The target is the Lipid/polyisoprenoid-binding YceI-like domain-containing protein from Burkholderiales.

Target sequence: MFRKCLLLILCCTGMSGYAADKYIVDQEHTYSNFEYKHWGLSLQRGRFDRNSGSIELDMENKTGSLQIAIEADSINTGSDTFNNILRSTSFFNAEKYPKIFFQSNKLVFNEDKLVQVEGDLTIKDVTRKVTVDITQFDCRFMIIYLKRACGANGYTKILRSDYGVGRYVPFVSDEVTLSFSVEAIKE

Starting minibinder sequence: SELKKRLAELEALGMRMYDLFVSIDAKFIEEGATESPEHKAHSKLQKRMMKAWDKEHKALEKAIAAQ

Predicted structure:
Amino acid sequence: MFRKCLLLILCCTGMSGYAADKYIVDQEHTYSNFEYKHWGLSLQRGRFDRNSGSIELDMENKTGSLQIAIEADSINTGSDTFNNILRSTSFFNAEKYPKIFFQSNKLVFNEDKLVQVEGDLTIKDVTRKVTVDITQFDCRFMIIYLKRACGANGYTKILRSDYGVGRYVPFVSDEVTLSFSVEAIKE
Amino acid sequence: SELKKRLAELEALGMRMYDLFVSIDAKFIEEGATESPEHKAHSKLQKRMMKAWDKEHKALEKAIAAQ
């Protein structure tokens, strides 16, 4: 009786071979960009230069999770003056809130392509659900790393005022497009 | 045309307000005084002035669209 029950238990546990692969964000090739309208005349762009995190992908079951951290003080608009304002207590308050977080466990695939990520974006002390539309997704073996790597591009739109970073509205648009370029290397 | 002239004048004012507010904020940051009562008072005033500007700007745009 015990030997037969033990074999059934081992058989059931042996059939759960769907562990996700873990990928580490390549900080050198990962950027979080933002675009906003300035006076309605032009789109202005800035980015966060330092981004880190991990991604778990199970391509067989088409599931996964992400934990992304963005260094708030890595903001780069091309203007030292504006960068200082954005890091200050008037915007991101990067001293108190050093990281912006994006966390998800809901990846949406169409066939073998990731097409959406639904998750929580945390800026300062505000967390809101966002949907990131994926415009490019590919994975392949990389000889330079001797490892599998994945890359993706995506975007979402937010209102700055929803996160308490809406200063200078309406002169600087409340709506911003967040766009992401992510590369990650299999652990 | 009169409404469009008034809109252009309001937008020019808004640009000058924005430049001033950015320069004021930059000065408080440079002095390490962003949590000061003076900066908090300026920030509150800036918010009220930008809100008033926005209300007037929307009213002019609506009136022009109705022509």

All structures and binding outcomes here are computational estimates, and none has been measured.

Is complex formation favoured or disfavoured by changing the binder's Gln46 to Trp and Trp53 to Leu?

Result: neither, by prediction, so the starting design remains the incumbent, the best so far. Both edits are in helix 2. Position 46 loses its hydrogen bond to target Arg167, and Leu53 reaches only target Phe171, where the tryptophan also met Trp39 and Pro170. Elsewhere some packing disappears, while binder Glu11 and Met15 gain contacts around target Trp39 that may offset the losses.

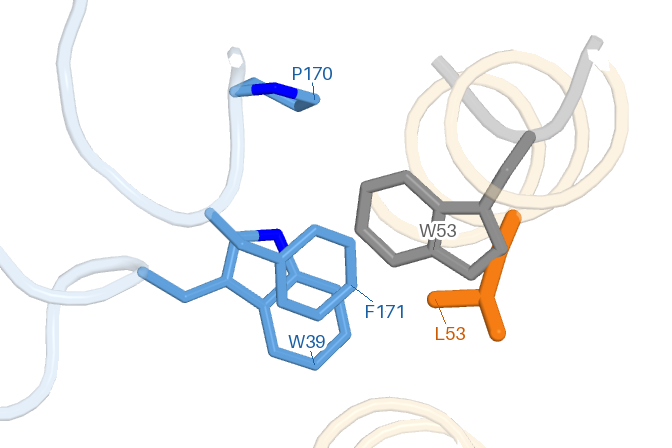
Trp53 to Leu, with the old side chain in gray, the new one in orange, and target Trp39, Pro170 and Phe171 in blue. Throughout, dashed lines are the polar contacts of just the one model drawn; the text goes by what most predictions agree on, which may be fewer bonds.

Is changing the binder's Phe21 to Leu likely to hurt the interaction?

Result: no, predicted binding stays about level, and the incumbent stands. This helix 1 phenylalanine only grazes target Tyr168, and leucine makes no lasting contact, so there is probably little to lose. The binder also gains hydrogen bonds to target His38 and Ser90 and drops one to Thr89.

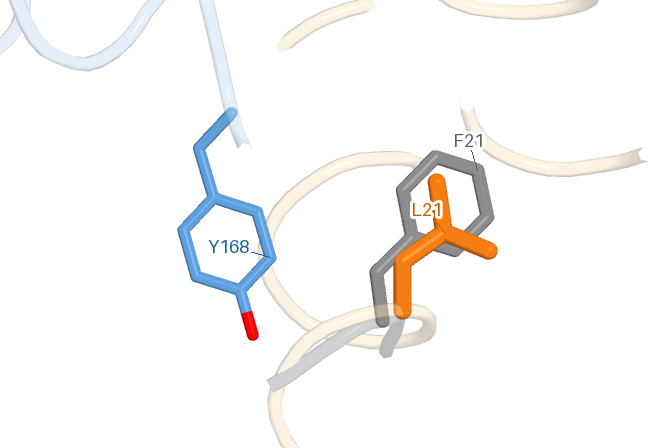
Phe21 to Leu, beside target Tyr168.

Is Val22 to Leu, in the binder's first helix, bad news for binding?

Result: no, the prediction is neutral, and valine stays. Leucine keeps the contact with target Tyr168 and extends to Phe82 as well, but touching more of the target brings no evident benefit here.

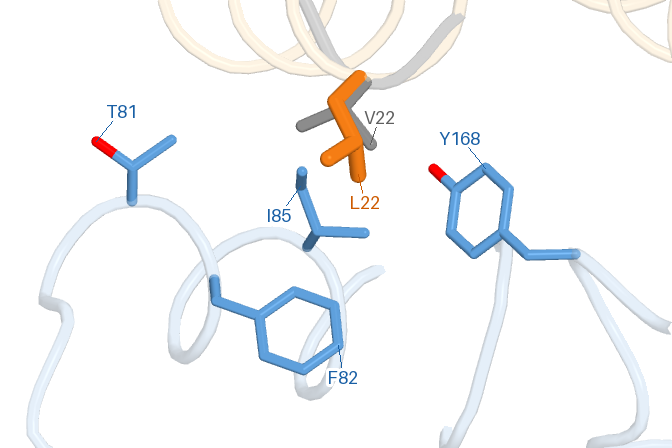
Val22 to Leu, among target Thr81, Phe82, Ile85 and Tyr168.

True or false: compared with the incumbent, the binder edit Glu35 to Phe changes binding very little.

Result: false. Predicted binding deteriorates, and the edit is dropped. From the loop between the binder's helices, Glu35 rests against target Thr89 and hydrogen bonds to it. A phenylalanine side chain cannot make that bond and may suit this polar spot poorly, though its placement is too uncertain to interpret.

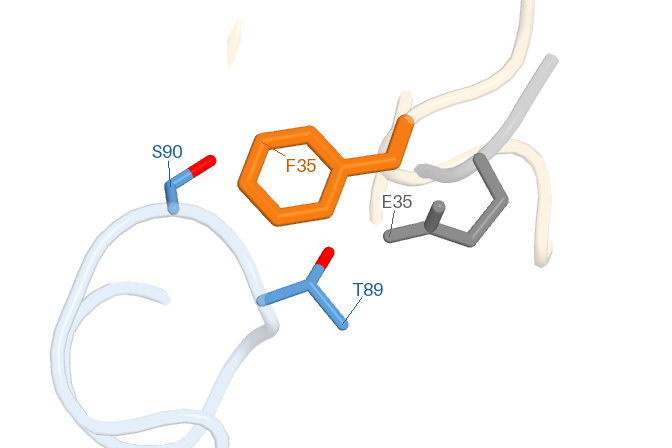
Glu35 to Phe, near target Thr89 and Ser90.

After changing the binder's Ile29 to Val, does binding go down?

Result: no, it is predicted to go up, and this variant becomes the incumbent. Both side chains sit late in helix 1, against target Asn84, Ile85 and Ser88. Valine is also branched and hydrophobic but one carbon smaller, so it may fit more comfortably. The unchanged contacts do not explain the gain.

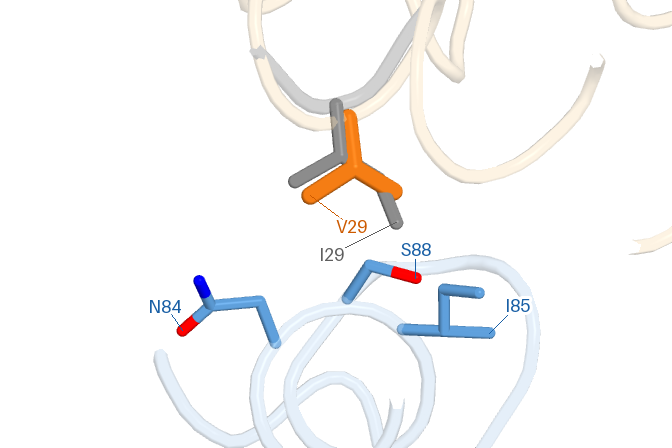
Ile29 to Val, facing target Asn84, Ile85 and Ser88.

Would Arg48 to Lys, in the binder's second helix, be worth keeping?

Result: not especially, as computed binding barely changes, and arginine stays. The edit preserves the positive charge, and neither side chain consistently reaches the target.

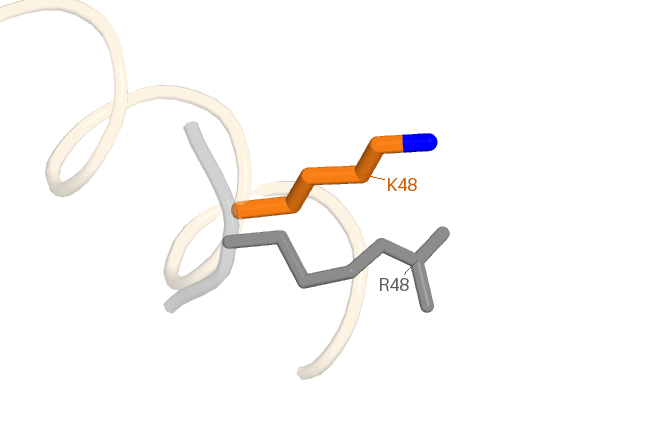
Arg48 to Lys, with no target residue close enough to draw.

Does the binder edit Lys55 to Ile favour or disfavour the complex?

Result: neither, in the prediction, so the incumbent holds. Swapping a charged side chain for a hydrophobic one is a bigger chemical step, but this helix 2 position does not engage the target with either.

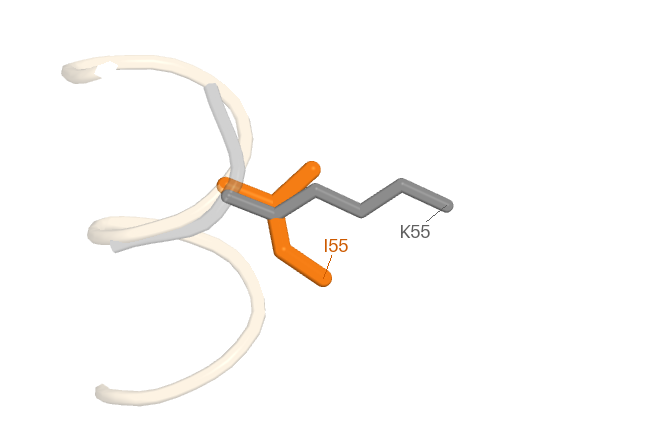
Lys55 to Ile, with no target residue within drawing range.

Would you expect changing the binder's Phe21 to Ile to hurt the interaction?

Result: yes, it is predicted to hurt, and phenylalanine stays. Isoleucine lies against target Tyr168, which the ring only brushed, and binder Asp25 adds packing there too, so the contacts do not account for the decline. Since leucine is tolerated, the cause may be isoleucine's branching next to the backbone, which suits helices less well.

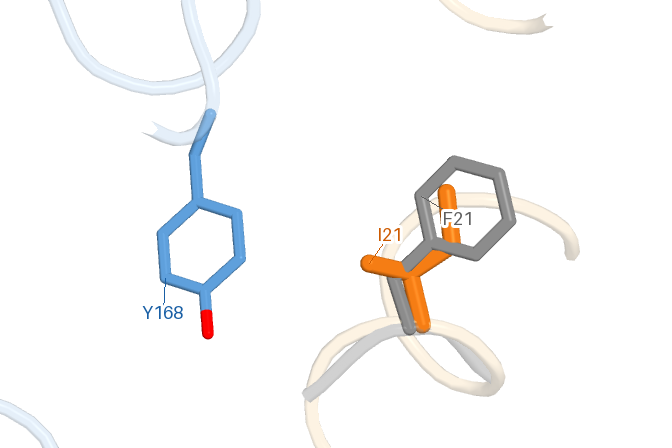
Phe21 to Ile, beside target Tyr168.

Is it bad news to change the binder's Gly14 to Trp and His39 to Ser together?

Result: yes, modelled binding suffers, and neither edit is kept. In helix 1, Gly14 only skims target Trp39 and Phe171. The new tryptophan settles on Phe171 while binder Met17 loses its hold there, perhaps crowded out. In helix 2, Ser39 gives up the histidine's faint contacts with target Ser90 and Arg167. Either edit could be responsible.

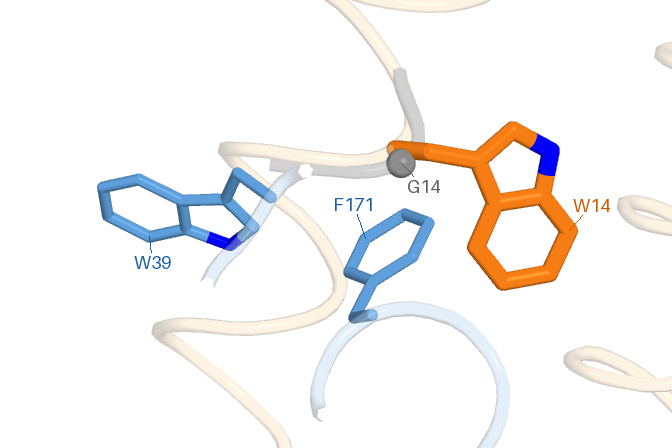
Gly14 to Trp, near target Trp39 and Phe171.

True or false: changing the binder's Glu35 to Asp makes little difference to binding.

Result: true, as predicted binding is about the same, and glutamate stays. The shorter aspartate keeps the charge but loses the hydrogen bond to target Thr89 and hardly reaches it. That bond appears dispensable.

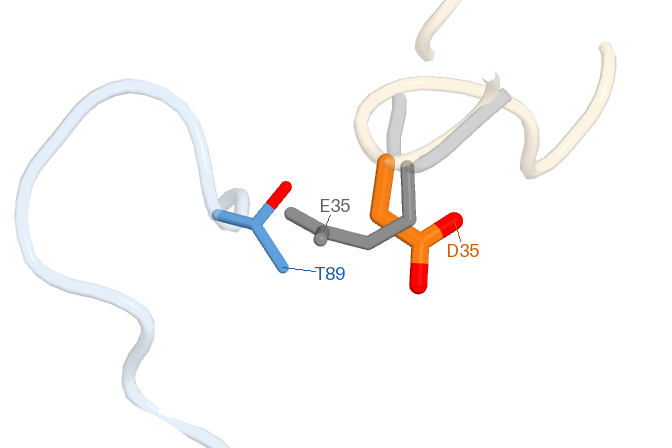
Glu35 to Asp, beside target Thr89.

Does binding go down after the binder edit Glu35 to Asn?

Result: no, it is expected to stay level, leaving the incumbent in place. Asparagine touches target Thr89 without glutamate's hydrogen bond or charge. With neither feature apparently needed, phenylalanine's setback more likely reflects its bulk or hydrophobicity.

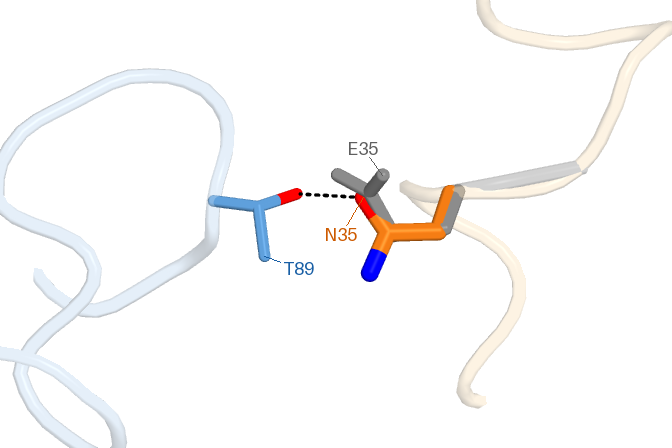
Glu35 to Asn, beside target Thr89.

If the binder edit Asp25 to Asn were adopted, would it be worth keeping?

Result: no, predicted binding declines sharply. From helix 1, Asp25 forms a salt bridge with target Arg167 and a hydrogen bond to Tyr168, both in a loop. Asparagine has nearly the same shape and hydrogen bonds to both, but it is neutral and cannot form the salt bridge. This strongly suggests that the negative charge facing the arginine is what matters.

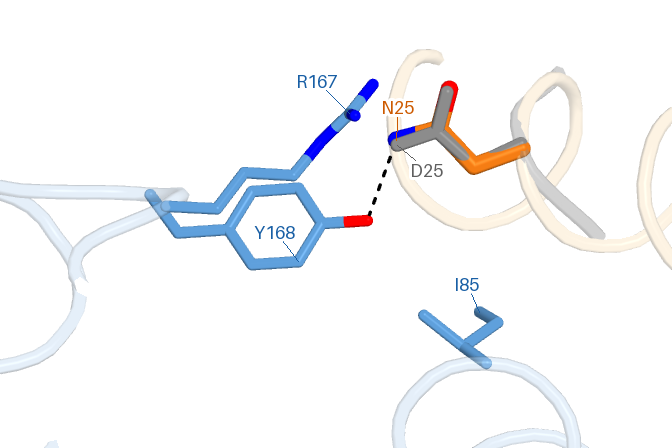
Asp25 to Asn, with target Ile85, Arg167 and Tyr168.

Is complex formation favoured or disfavoured by changing the binder's Met17 to Trp?

Result: favoured, by prediction, so Trp17 joins Val29 in the new incumbent. Both methionine and tryptophan lean on target Phe171 from helix 1, and now binder Phe21 does too. The broad tryptophan ring plausibly helps build a snugger aromatic cluster around that target loop residue.

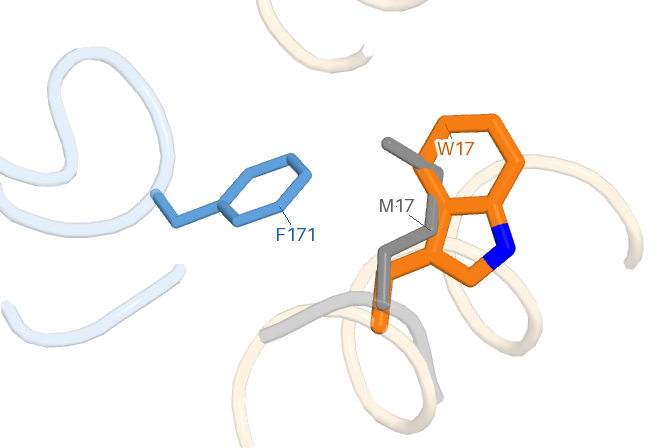
Met17 to Trp, beside target Phe171.

Is the binder edit Met50 to Ser likely to harm the interaction?

Result: no, computed binding is much the same, and the incumbent stands. Met50, in helix 2, lies against target Tyr168 and Phe171, whereas the small serine only brushes Val169, Pro170 and Phe171. Binder Trp17 also loses its contact with Phe171. In possible compensation, binder Phe21 and Gln46 close in on target Tyr168, and Gln46 on Arg167 as well.

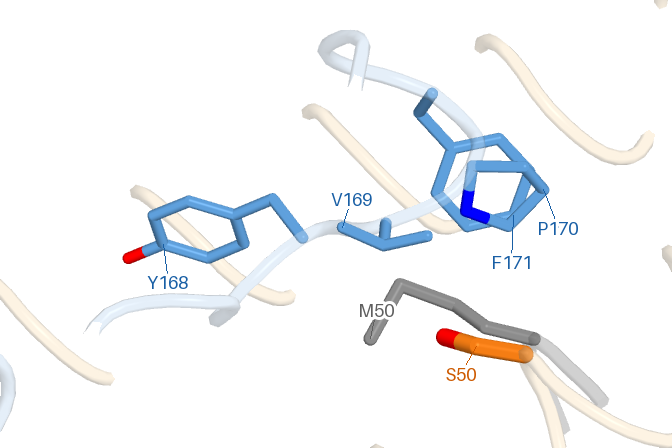
Met50 to Ser, facing target Tyr168, Val169, Pro170 and Phe171.

Does changing the binder's Ala26 to Phe spell trouble for binding?

Result: yes, predicted binding suffers badly, and alanine stays. Ala26, in helix 1, sits against Ile85 in a target helix. Phenylalanine reaches target Thr81 too, and binder Tyr18 gains a hydrogen bond to target His38, but binder Trp17 comes away from target Phe171. The ring is probably too large for the space between the helices and shifts how the binder sits.

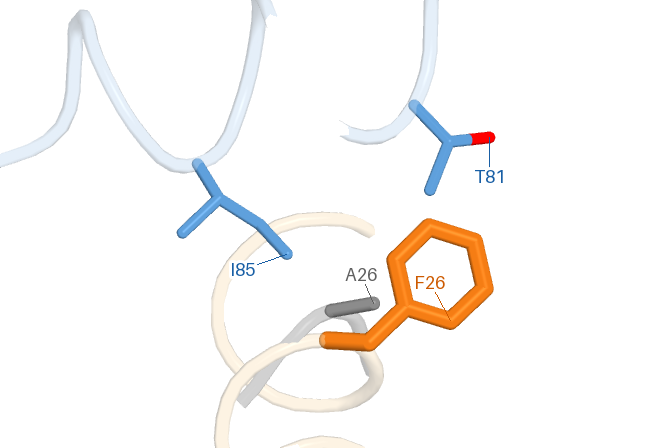
Ala26 to Phe, near target Thr81 and Ile85.

True or false: together, the binder edits Met15 to Ala and Trp53 to Met change binding very little.

Result: false. Modelled binding weakens, and both are discarded. In helix 1, Met15 rests on target Trp39, while alanine scarcely reaches Trp39 or Leu41. Met53 keeps target Phe171 but loses Trp39 and Pro170, and binder Trp17 loses Phe171. New contacts elsewhere, including binder His57 on target Trp39, apparently fall short of compensating. Thinner cover of Trp39 may be the cause, but neither edit can be singled out, and the variant containing Leu53 loses the same tryptophan without a net cost.

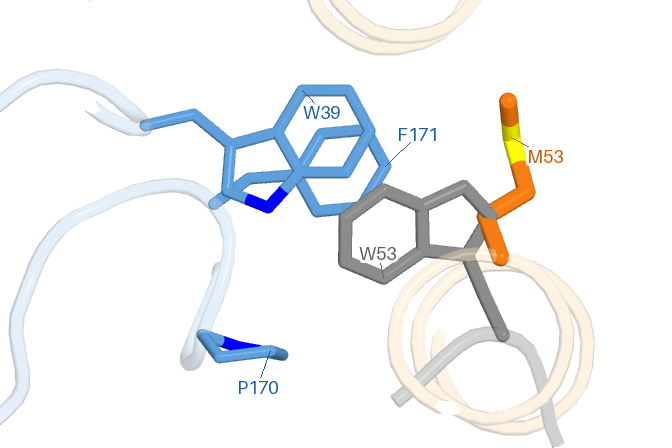
Trp53 to Met, with target Trp39, Pro170 and Phe171.

After changing the binder's Phe28 to Ala and Met50 to Ser, does binding go down?

Result: no, it is predicted to rise, and both edits enter the incumbent. Ser50 again trades methionine's packing for light contact with target Val169, Pro170 and Phe171, and binder Trp17 again leaves Phe171. Binder Tyr18 gains a hydrogen bond to target His38, while binder Phe21 and Asp25 settle against target Tyr168 and Ile85, respectively. Because Met50 to Ser alone is neutral, the gain points to Phe28 to Ala, by itself or in partnership with the serine. Neither residue at this helix 1 position holds a contact with the target, so the effect is presumably indirect.

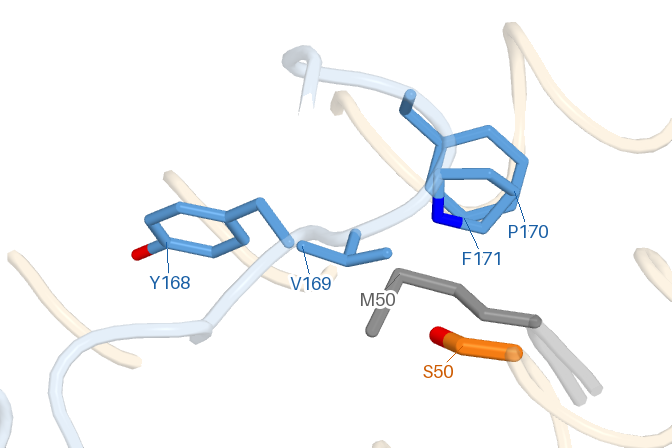
Met50 to Ser, shown with target Tyr168, Val169, Pro170 and Phe171.

That variant is the best overall. It carries Met17 to Trp, Phe28 to Ala, Ile29 to Val and Met50 to Ser, has a confidently modelled interface, and is predicted to bind far better than the start.

Final sequence: SELKKRLAELEALGMRWYDLFVSIDAKAVEEGATESPEHKAHSKLQKRMSKAWDKEHKALEKAIAAQ

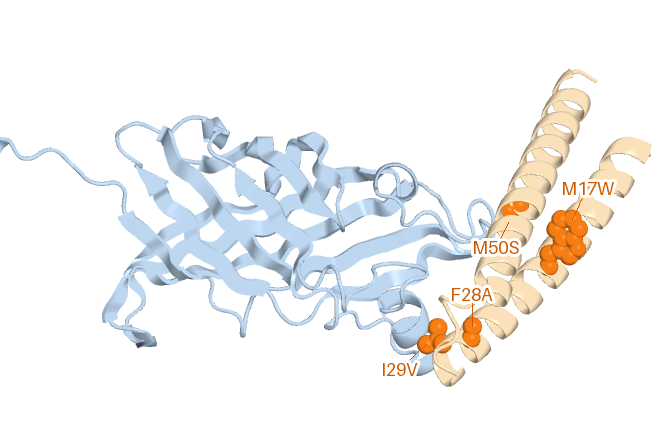
The whole final complex, with the target in pale blue, the binder in pale orange, and side chains that differ from the start as orange spheres.

So what does this target want from a binder? The predictions most clearly favour a negative charge at binder position 25, paired with target Arg167, which also hydrogen bonds to binder Ser43 and Gln46. Around it, they favour aromatic and hydrophobic side chains against the target's loops. Binder Tyr18, never varied here, spans target His38, Trp39, Tyr168, Phe171 and Val172. Binder Met15 covers target Trp39, binder Phe21 and Val22 meet target Tyr168, and binder Trp53 lies on target Pro170 and Phe171. Tryptophan at binder position 17 helps when introduced, although its contact does not persist in the final model.

Facing the target helix around Ile85, the predictions favour compact binder side chains: alanine at 26 and valine at 29. Alanine at 28 is favoured in the company of serine at 50. Loop position 35 accepts glutamate, aspartate or asparagine, and the edits at 48 and 55 make little difference. The changes to avoid in the binder are neutralising Asp25 and putting a bulky ring at 26, followed by isoleucine at 21, phenylalanine at 35, and the pairings of Trp14 with Ser39 and Ala15 with Met53.